# Tuning a minibinder against a cyanobacterial peptidoglycan-binding protein

The target is a peptidoglycan-binding protein from Cyanophyceae, possibly one domain of it: MVYSLSQFKAVLNGLGYNLGPDGHGGNYGNLLDSYTQAAIYEFQTEHRLPSTGVLDSATIEKARQLVRNLQHSLNLAVNAQLPVNEFYGVNTVKAVMQFQKTYDLPITGIAGYAVRKCLDNIVKQQLRQQLNSQRVSV

The starting binder has 78 residues: MSEKEFKSEEARKAYEEYKKAVEKLEEFIKKSGGKIKEEDIEEAEDILLSFIAKFPPGVNKEELFEELLKLLDNLLKQ

The predicted pose of the binder on its target:
Amino acid sequence: MVYSLSQFKAVLNGLGYNLGPDGHGGNYGNLLDSYTQAAIYEFQTEHRLPSTGVLDSATIEKARQLVRNLQHSLNLAVNAQLPVNEFYGVNTVKAVMQFQKTYDLPITGIAGYAVRKCLDNIVKQQLRQQLNSQRVSV
Amino acid sequence: MSEKEFKSEEARKAYEEYKKAVEKLEEFIKKSGGKIKEEDIEEAEDILLSFIAKFPPGVNKEELFEELLKLLDNLLKQ
């Protein structure tokens, strides 16, 4: 799947990157403005990509990987039944809110680094519990 | 409609943005005449995503977002 610019901006916003005072809606649609370029630069720096502020294939692939991992983890943690389609759409927002509500986090629909780290830890705990219950001694 | 009391300025602004989002979705319903194309779904979803993006993480938007989702789901079922 290839992102449109609007889809990519939704991914950046969903992963917690600042797209300016009005967020995704403030630079609505397919506008590559200075806020979006700064967010791309921050994303590239955080993920050890060439930090150019220019959207390239390596940056897109990393974003796809993060959203894919998020969707898988949400399916495990709260049985969200998301298609693992790498788009941060309204169903992914809903699943993130469900996770945040279940675990008493601010209910934002935004899966920033801290939220994703928390989710990963919860998934690890659930997998350990499943393995323990399957090993029940009679 | 009676008085609207808000716990904070950010809560009041979130409600105003919710009302704008509702108006945009209702405009889609009018323009489509009940016929929704695939490209209209993406634009309608962008309205909800824009609402989510406008406010800092400390604002609970769950109730207002769920209301927008109900409107979108009703639109998709027609």

The site centers on a target helix bearing Val90, Val93, Lys94, Met97 and Lys101, flanked by loops around His24 and Ile107. The binder meets it with its second and third helices. However plausible, all structures and binding effects here are computed, not measured.

Each trial mutates the parent sequence, meaning the best design so far, and is compared with it.

## Trial 1: Glu45 to Leu, Glu62 to Asp

Q: Do these mutations tend to improve or spoil predicted binding?

A: They tend to spoil it, leaving no reliable pose. In the parent, Glu45 on helix 2 rests against target Val90, while Glu62 on helix 3 forms a salt bridge with target Lys101 and touches Ile107. Leu removes a charge and Asp shortens the reach, so either could be responsible.

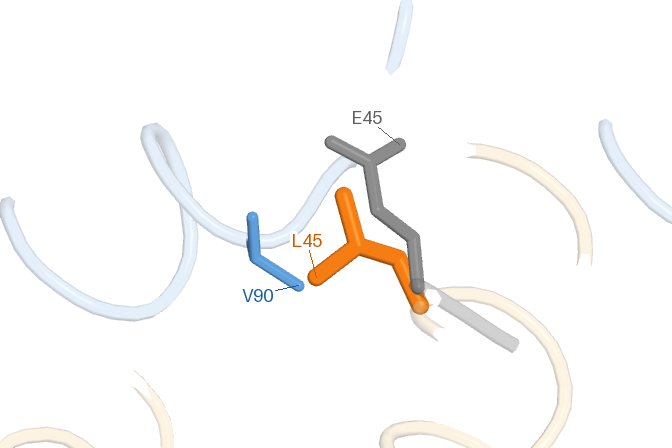
Glu45 to Leu near target Val90, overlaid on the parent's pose, with the old side chain gray, the new one orange and target residues blue. Throughout, dashed lines are the polar contacts of just the one model drawn; the text follows the consensus of the predictions, so the two can differ.

## Trial 2: Leu64 to Tyr, Glu66 to Trp, Leu72 to Tyr

Q: Would you expect these helix 3 mutations to loosen the binder's hold?

A: No, the predicted hold tightens, and this becomes the parent sequence. Glu66 only grazes target Lys94, whereas Trp packs against it, plausibly because a broad ring suits lysine's hydrocarbon stem. Positions 64 and 72 make no lasting target contact before or after. Binder Glu45 and Ser50 also gain hydrogen bonds to the target backbone, at Val90 and Gly25 respectively. No single mutation can claim the credit.

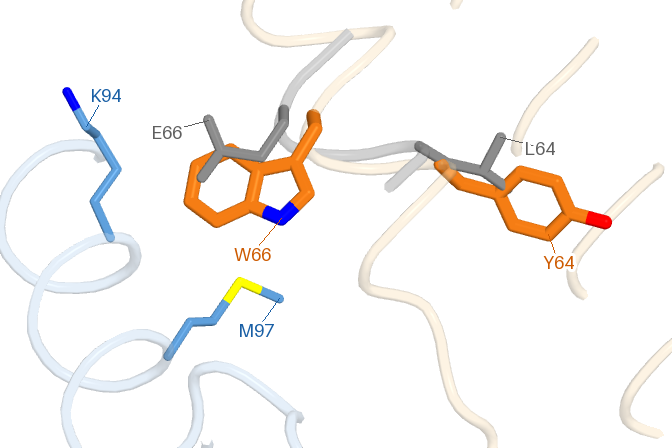
Glu66 to Trp and Leu64 to Tyr, with target Lys94 and Met97.

## Trial 3: Glu45 to Arg, Leu69 to Met

Q: Does this pair hurt modelled binding?

A: Yes, badly, and no dependable complex emerges. Arg replaces the carboxylate that hydrogen-bonds to target Val90's backbone with a group that donates hydrogen bonds instead of accepting them. Leu69, on helix 3, lies against target Lys94, where flexible Met may fit less snugly.

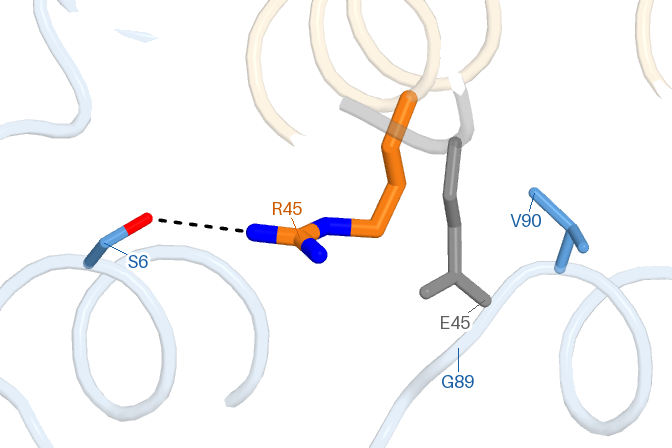
Glu45 to Arg, with target Ser6, Gly89 and Val90.

## Trial 4: Asp46 to Phe, Glu62 to Leu

Q: Is predicted binding worse or better with these mutations?

A: Much worse, with the binder's placement uncertain. Asp46 on helix 2 just brushes target Ser6 and His24, a polar edge that may not suit a bulky ring. Leu62 cannot pair with target Lys101 as Glu does.

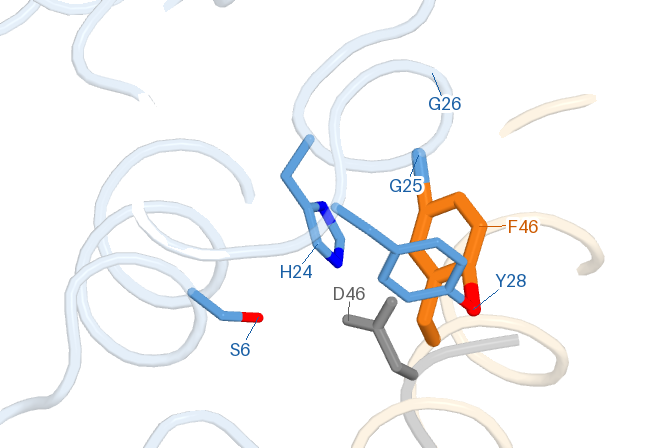
Asp46 to Phe, with target Ser6, His24 and Tyr28.

## Trial 5: Glu45 to Pro, Lys54 to Asn

Q: Would this variant hurt the binder's modelled grip?

A: Yes, it would weaken it greatly, leaving no trustworthy pose. Pro cannot reproduce Glu45's hydrogen bond to target Val90 and may distort helix 2. Further along that helix, the shorter Asn may not reach target Asp22, which Lys54 leans on.

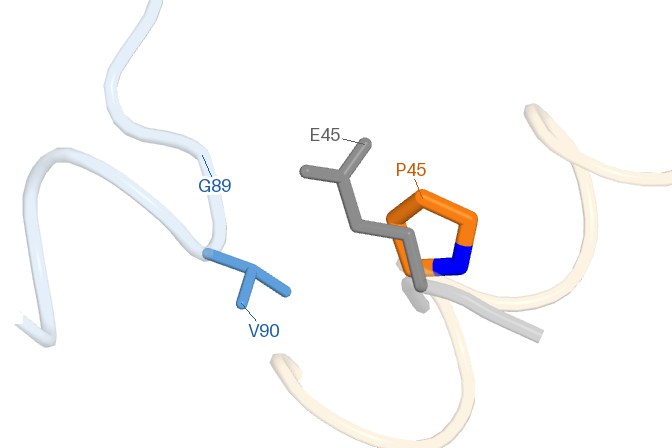
Glu45 to Pro, overlaid on the parent's pose, with target Gly89 and Val90.

## Trial 6: Ile52 to Phe, Lys61 to Arg

Q: Can you tell whether these mutations damage the interface?

A: Yes, predicted binding suffers severely, and the binder finds no clear position. Ile52 on helix 2 sits against target Val93 and Ile110, and Phe may be too large for the room available in this parent. Lys61, in a loop, only skims target Ile107, and Arg keeps its charge.

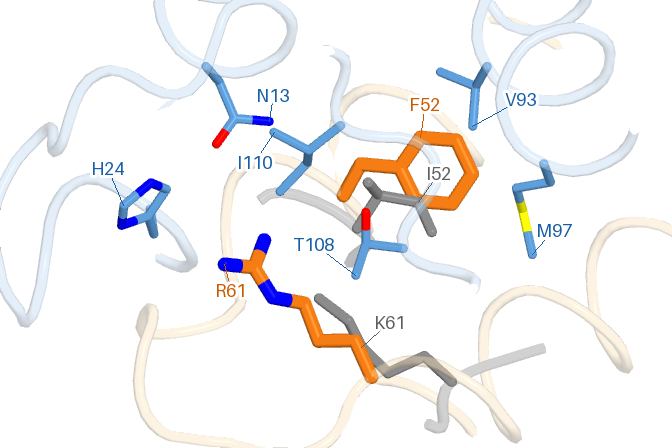
Ile52 to Phe and Lys61 to Arg, with target Val93, Met97 and Ile110.

## Trial 7: Asp46 to Ser, Asp73 to Tyr

Q: Does this pair tend to improve or spoil computed binding?

A: It tends to improve it, and both mutations join the parent sequence. Ser46 gives up Asp's faint contacts with target Ser6 and His24. On helix 3, Asp73 has no stable partner, but the longer Tyr hydrogen-bonds to target Asn91, and binder Leu69 and Tyr72 now pack against target Val90. These gains seem to outweigh losing the binder's Ser50 bond to target Gly25 and its Ala53 contact with target Gly23.

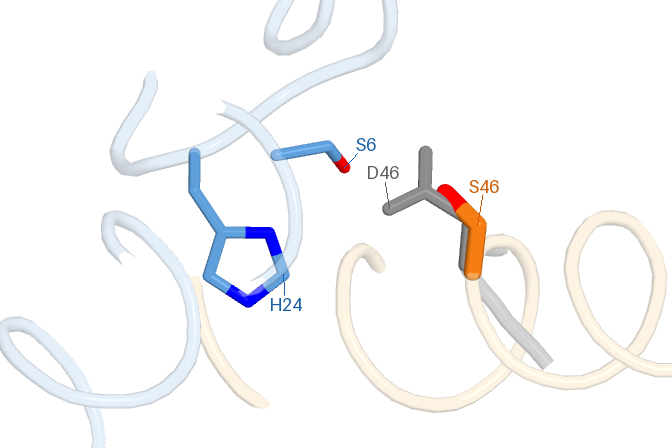
Asp46 to Ser, with target Ser6 and His24.

## Trial 8: Ile52 to Phe, Lys54 to Asn

Q: Would you expect these mutations to loosen the hold?

A: Yes, the predicted hold loosens sharply, without a credible pose. Ile52 contacts target Val93, while Lys54 now scarcely reaches target Asp22. With so little to lose at 54, crowding by Phe52 is again a reasonable suspect.

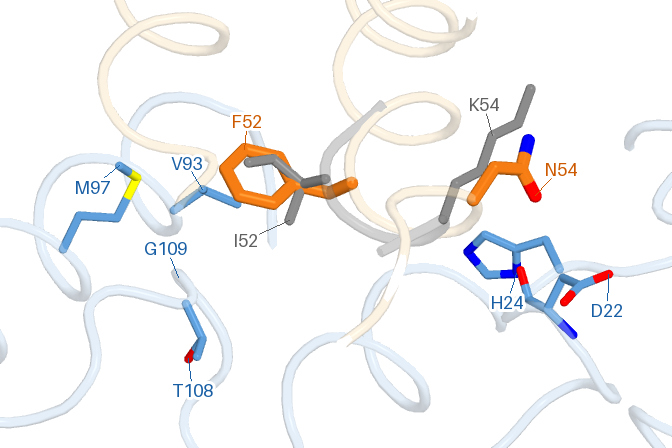
Ile52 to Phe and Lys54 to Asn, with target Asp22, Val93 and Met97.

## Trial 9: Glu62 to Met, Leu69 to Met, Tyr72 to Arg

Q: Do these mutations hurt predicted binding?

A: Yes, heavily, and the docking becomes unreliable. Met62 lacks the charge for target Lys101, Met69 reshapes the side chain lying on target Val90 and Lys94, and Arg72 puts a charge where a ring covers Val90. Their effects cannot be separated.

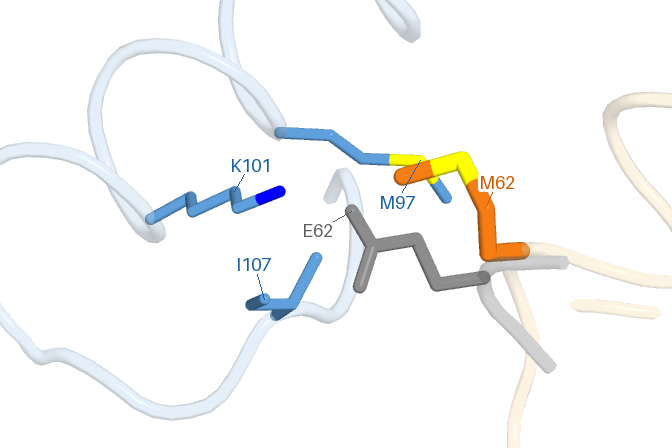
Glu62 to Met, with target Met97, Lys101 and Ile107.

## Trial 10: Glu62 to Asp, Leu69 to Phe

Q: Is modelled binding worse or better with this pair?

A: Far worse, with no convincing arrangement of the two proteins. Asp62 keeps the charge but may fall short of target Lys101 and Ile107. Phe69 brings a larger, flatter group to Leu's spot against target Val90 and Lys94.

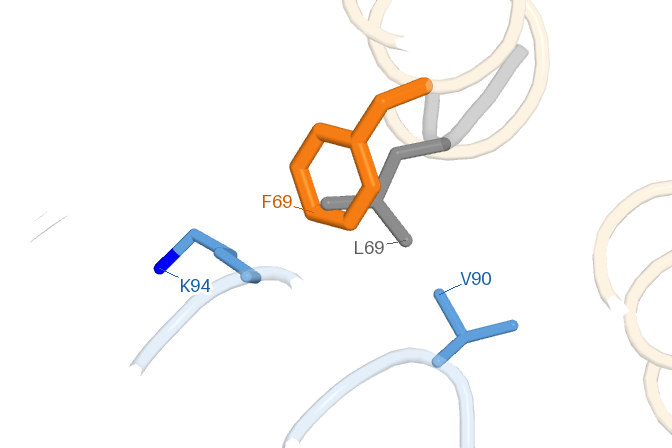
Leu69 to Phe, with target Val90 and Lys94.

## Trial 11: Ser50 to Thr, Leu69 to Phe

Q: Would this variant hurt the predicted grip?

A: Yes, it would weaken it substantially. Phe69 keeps Leu's contact with target Lys94 but loses Val90, and binder Tyr73's hydrogen bond to target Asn91 disappears. On helix 2, Thr50 merely trades a glancing contact with target Gly25 for similar ones with Gly26 and Tyr28. The ring at 69 therefore seems the likelier cause.

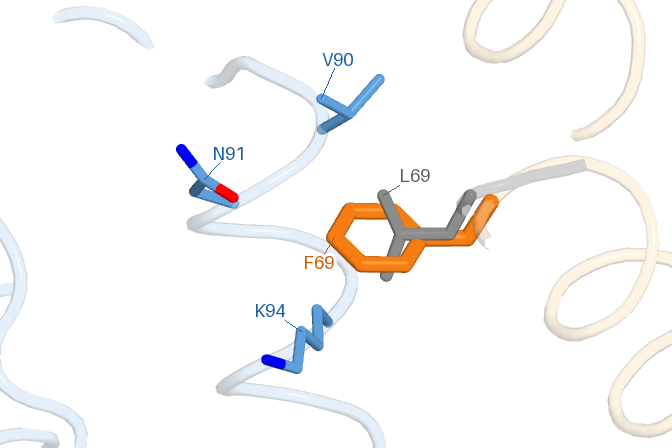
Leu69 to Phe, with target Val90, Asn91 and Lys94.

## Trial 12: Glu42 to Arg, Leu69 to Val

Q: Can you tell whether this pair damages the interface?

A: Yes, computed binding suffers greatly, and the pose is in doubt. Glu42 on helix 2 hardly meets target Gln7, though reversing its charge could matter. Val69 may be too short to span target Val90 and Lys94, suggesting that hydrophobicity alone is not enough there.

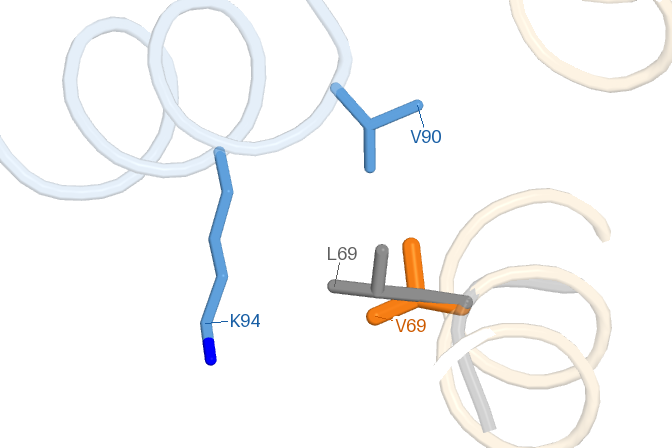
Leu69 to Val, with target Val90 and Lys94.

## Trial 13: Glu45 to Met, Glu62 to Val

Q: Do these mutations tend to improve or spoil predicted binding?

A: They tend to spoil it badly, with no well-defined complex. Met45 might mimic Glu's packing against target Gly89 and Val90, but is a poor substitute for its hydrogen bond. Val62 has neither the length nor the charge to engage target Lys101.

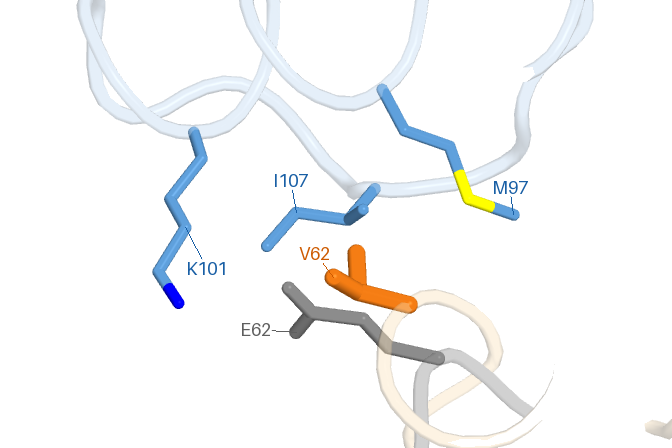
Glu62 to Val, overlaid on the parent's pose, with target Met97, Lys101 and Ile107.

## Trial 14: Ile52 to Phe, Phe65 to Leu

Q: Would you expect this pair to loosen the hold?

A: No, the predicted hold tightens greatly, and both mutations are carried forward. Where Ile52 touches target Val93, Phe also reaches Tyr88, Gly109 and Ile110. On helix 3, Phe65 covers target Val93, Lys94 and Met97, whereas Leu keeps only Met97. Since Phe52 fares poorly in both trials that retain Phe65, shrinking 65 probably makes room for it.

The pose also shifts. Binder Trp66 moves from target Lys94 onto Met97 and Ile107, and binder Phe55 forms a backbone-to-backbone hydrogen bond with target Pro21. Binder Leu69 leaves target Val90, and Glu62 loses its salt bridge, so that bridge appears dispensable in this pose.

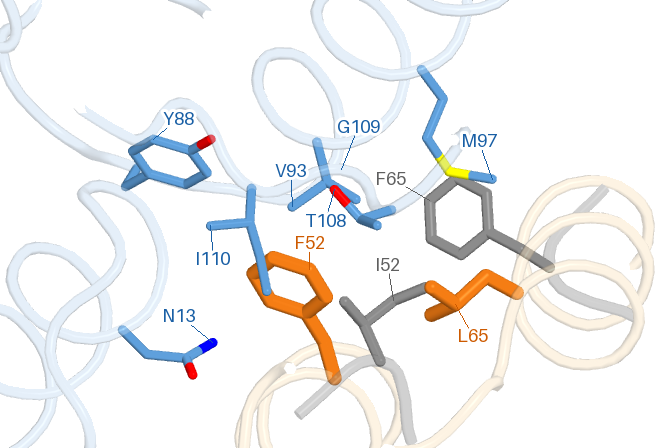
Ile52 to Phe and Phe65 to Leu, with target Tyr88, Val93, Met97 and Ile110.

## Trial 15: Leu49 to Lys, Leu69 to Lys

Q: Do these mutations hurt modelled binding?

A: Yes, severely, and the binder cannot be placed reliably. Leu49 on helix 2 covers target Gly89 and Val90, while Leu69 lies on Lys94 and Met97. Burying charges on these surfaces is probably costly, and Lys69 may also repel target Lys94.

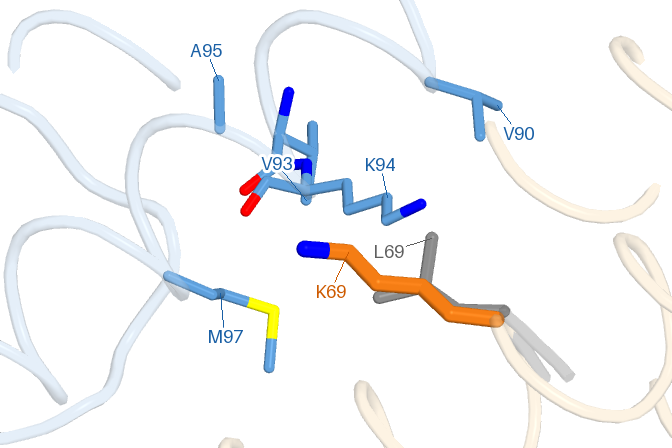
Leu69 to Lys, overlaid on the parent's pose, with target Val90, Lys94 and Met97.

## Trial 16: Phe28 to Ile, Phe52 to Leu

Q: Is predicted binding worse or better with this pair?

A: Better, and both mutations are kept. Leu52 retains target Val93 and Ile110 but gives up Tyr88 and Gly109, and binder Leu49 loses target Val90. Binder position 28, on helix 1, has no lasting target contact with either side chain. The contacts do not explain this gain.

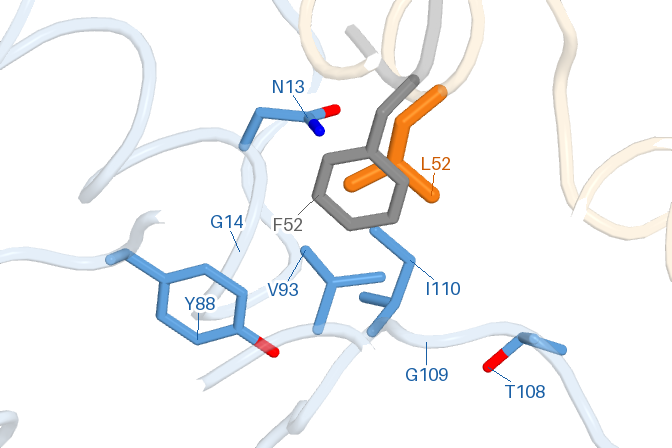
Phe52 to Leu, with target Tyr88, Val93, Gly109 and Ile110.

## The final design

The best design overall comes from trial 16: MSEKEFKSEEARKAYEEYKKAVEKLEEIIKKSGGKIKEEDIEEAESILLSFLAKFPPGVNKEEYLWELLKLYYNLLKQ

It differs from the start by Ile28, Ser46, Leu52, Tyr64, Leu65, Trp66, Tyr72 and Tyr73. Its predicted binding is far better, and its interface is modelled with confidence.

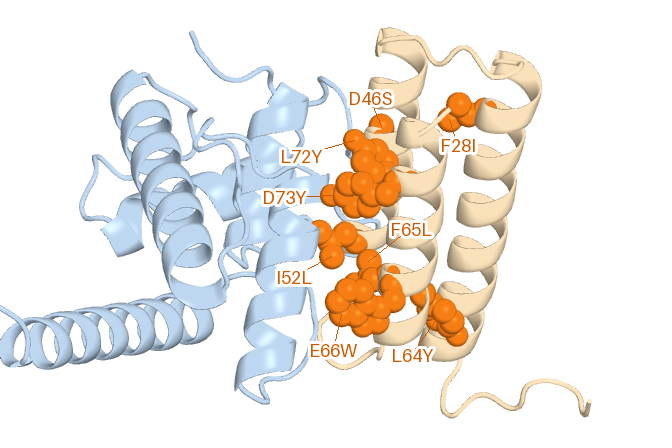
The final complex, with the target pale blue, the binder pale orange and side chains that differ from the start as orange spheres.

## What this target wants

The predictions favor hydrophobic side chains fitted closely around the target's Val90 to Met97 stretch. Binder Leu48 covers target Val90, Leu49 meets Tyr28 and Gly89, Leu52 rests on Val93 and Ile110, Leu65 on Met97, and Leu69 on Lys94 and Met97. Aromatic side chains extend the patch, with binder Trp66 on target Met97 and Ile107, and binder Tyr72 and Tyr73 on Val90.

They also favor hydrogen bonds from binder Glu45 to target Val90's backbone and from binder Tyr73 to target Asn91. Glu62 is worth keeping, although it ends up packing against target Ile107 without a salt bridge.

The predictions argue against Phe at both 52 and 65, charges at 49 and 69, and replacing Glu45, Glu62 or Leu69. Every trial changes several residues, so these preferences are inferences from combinations.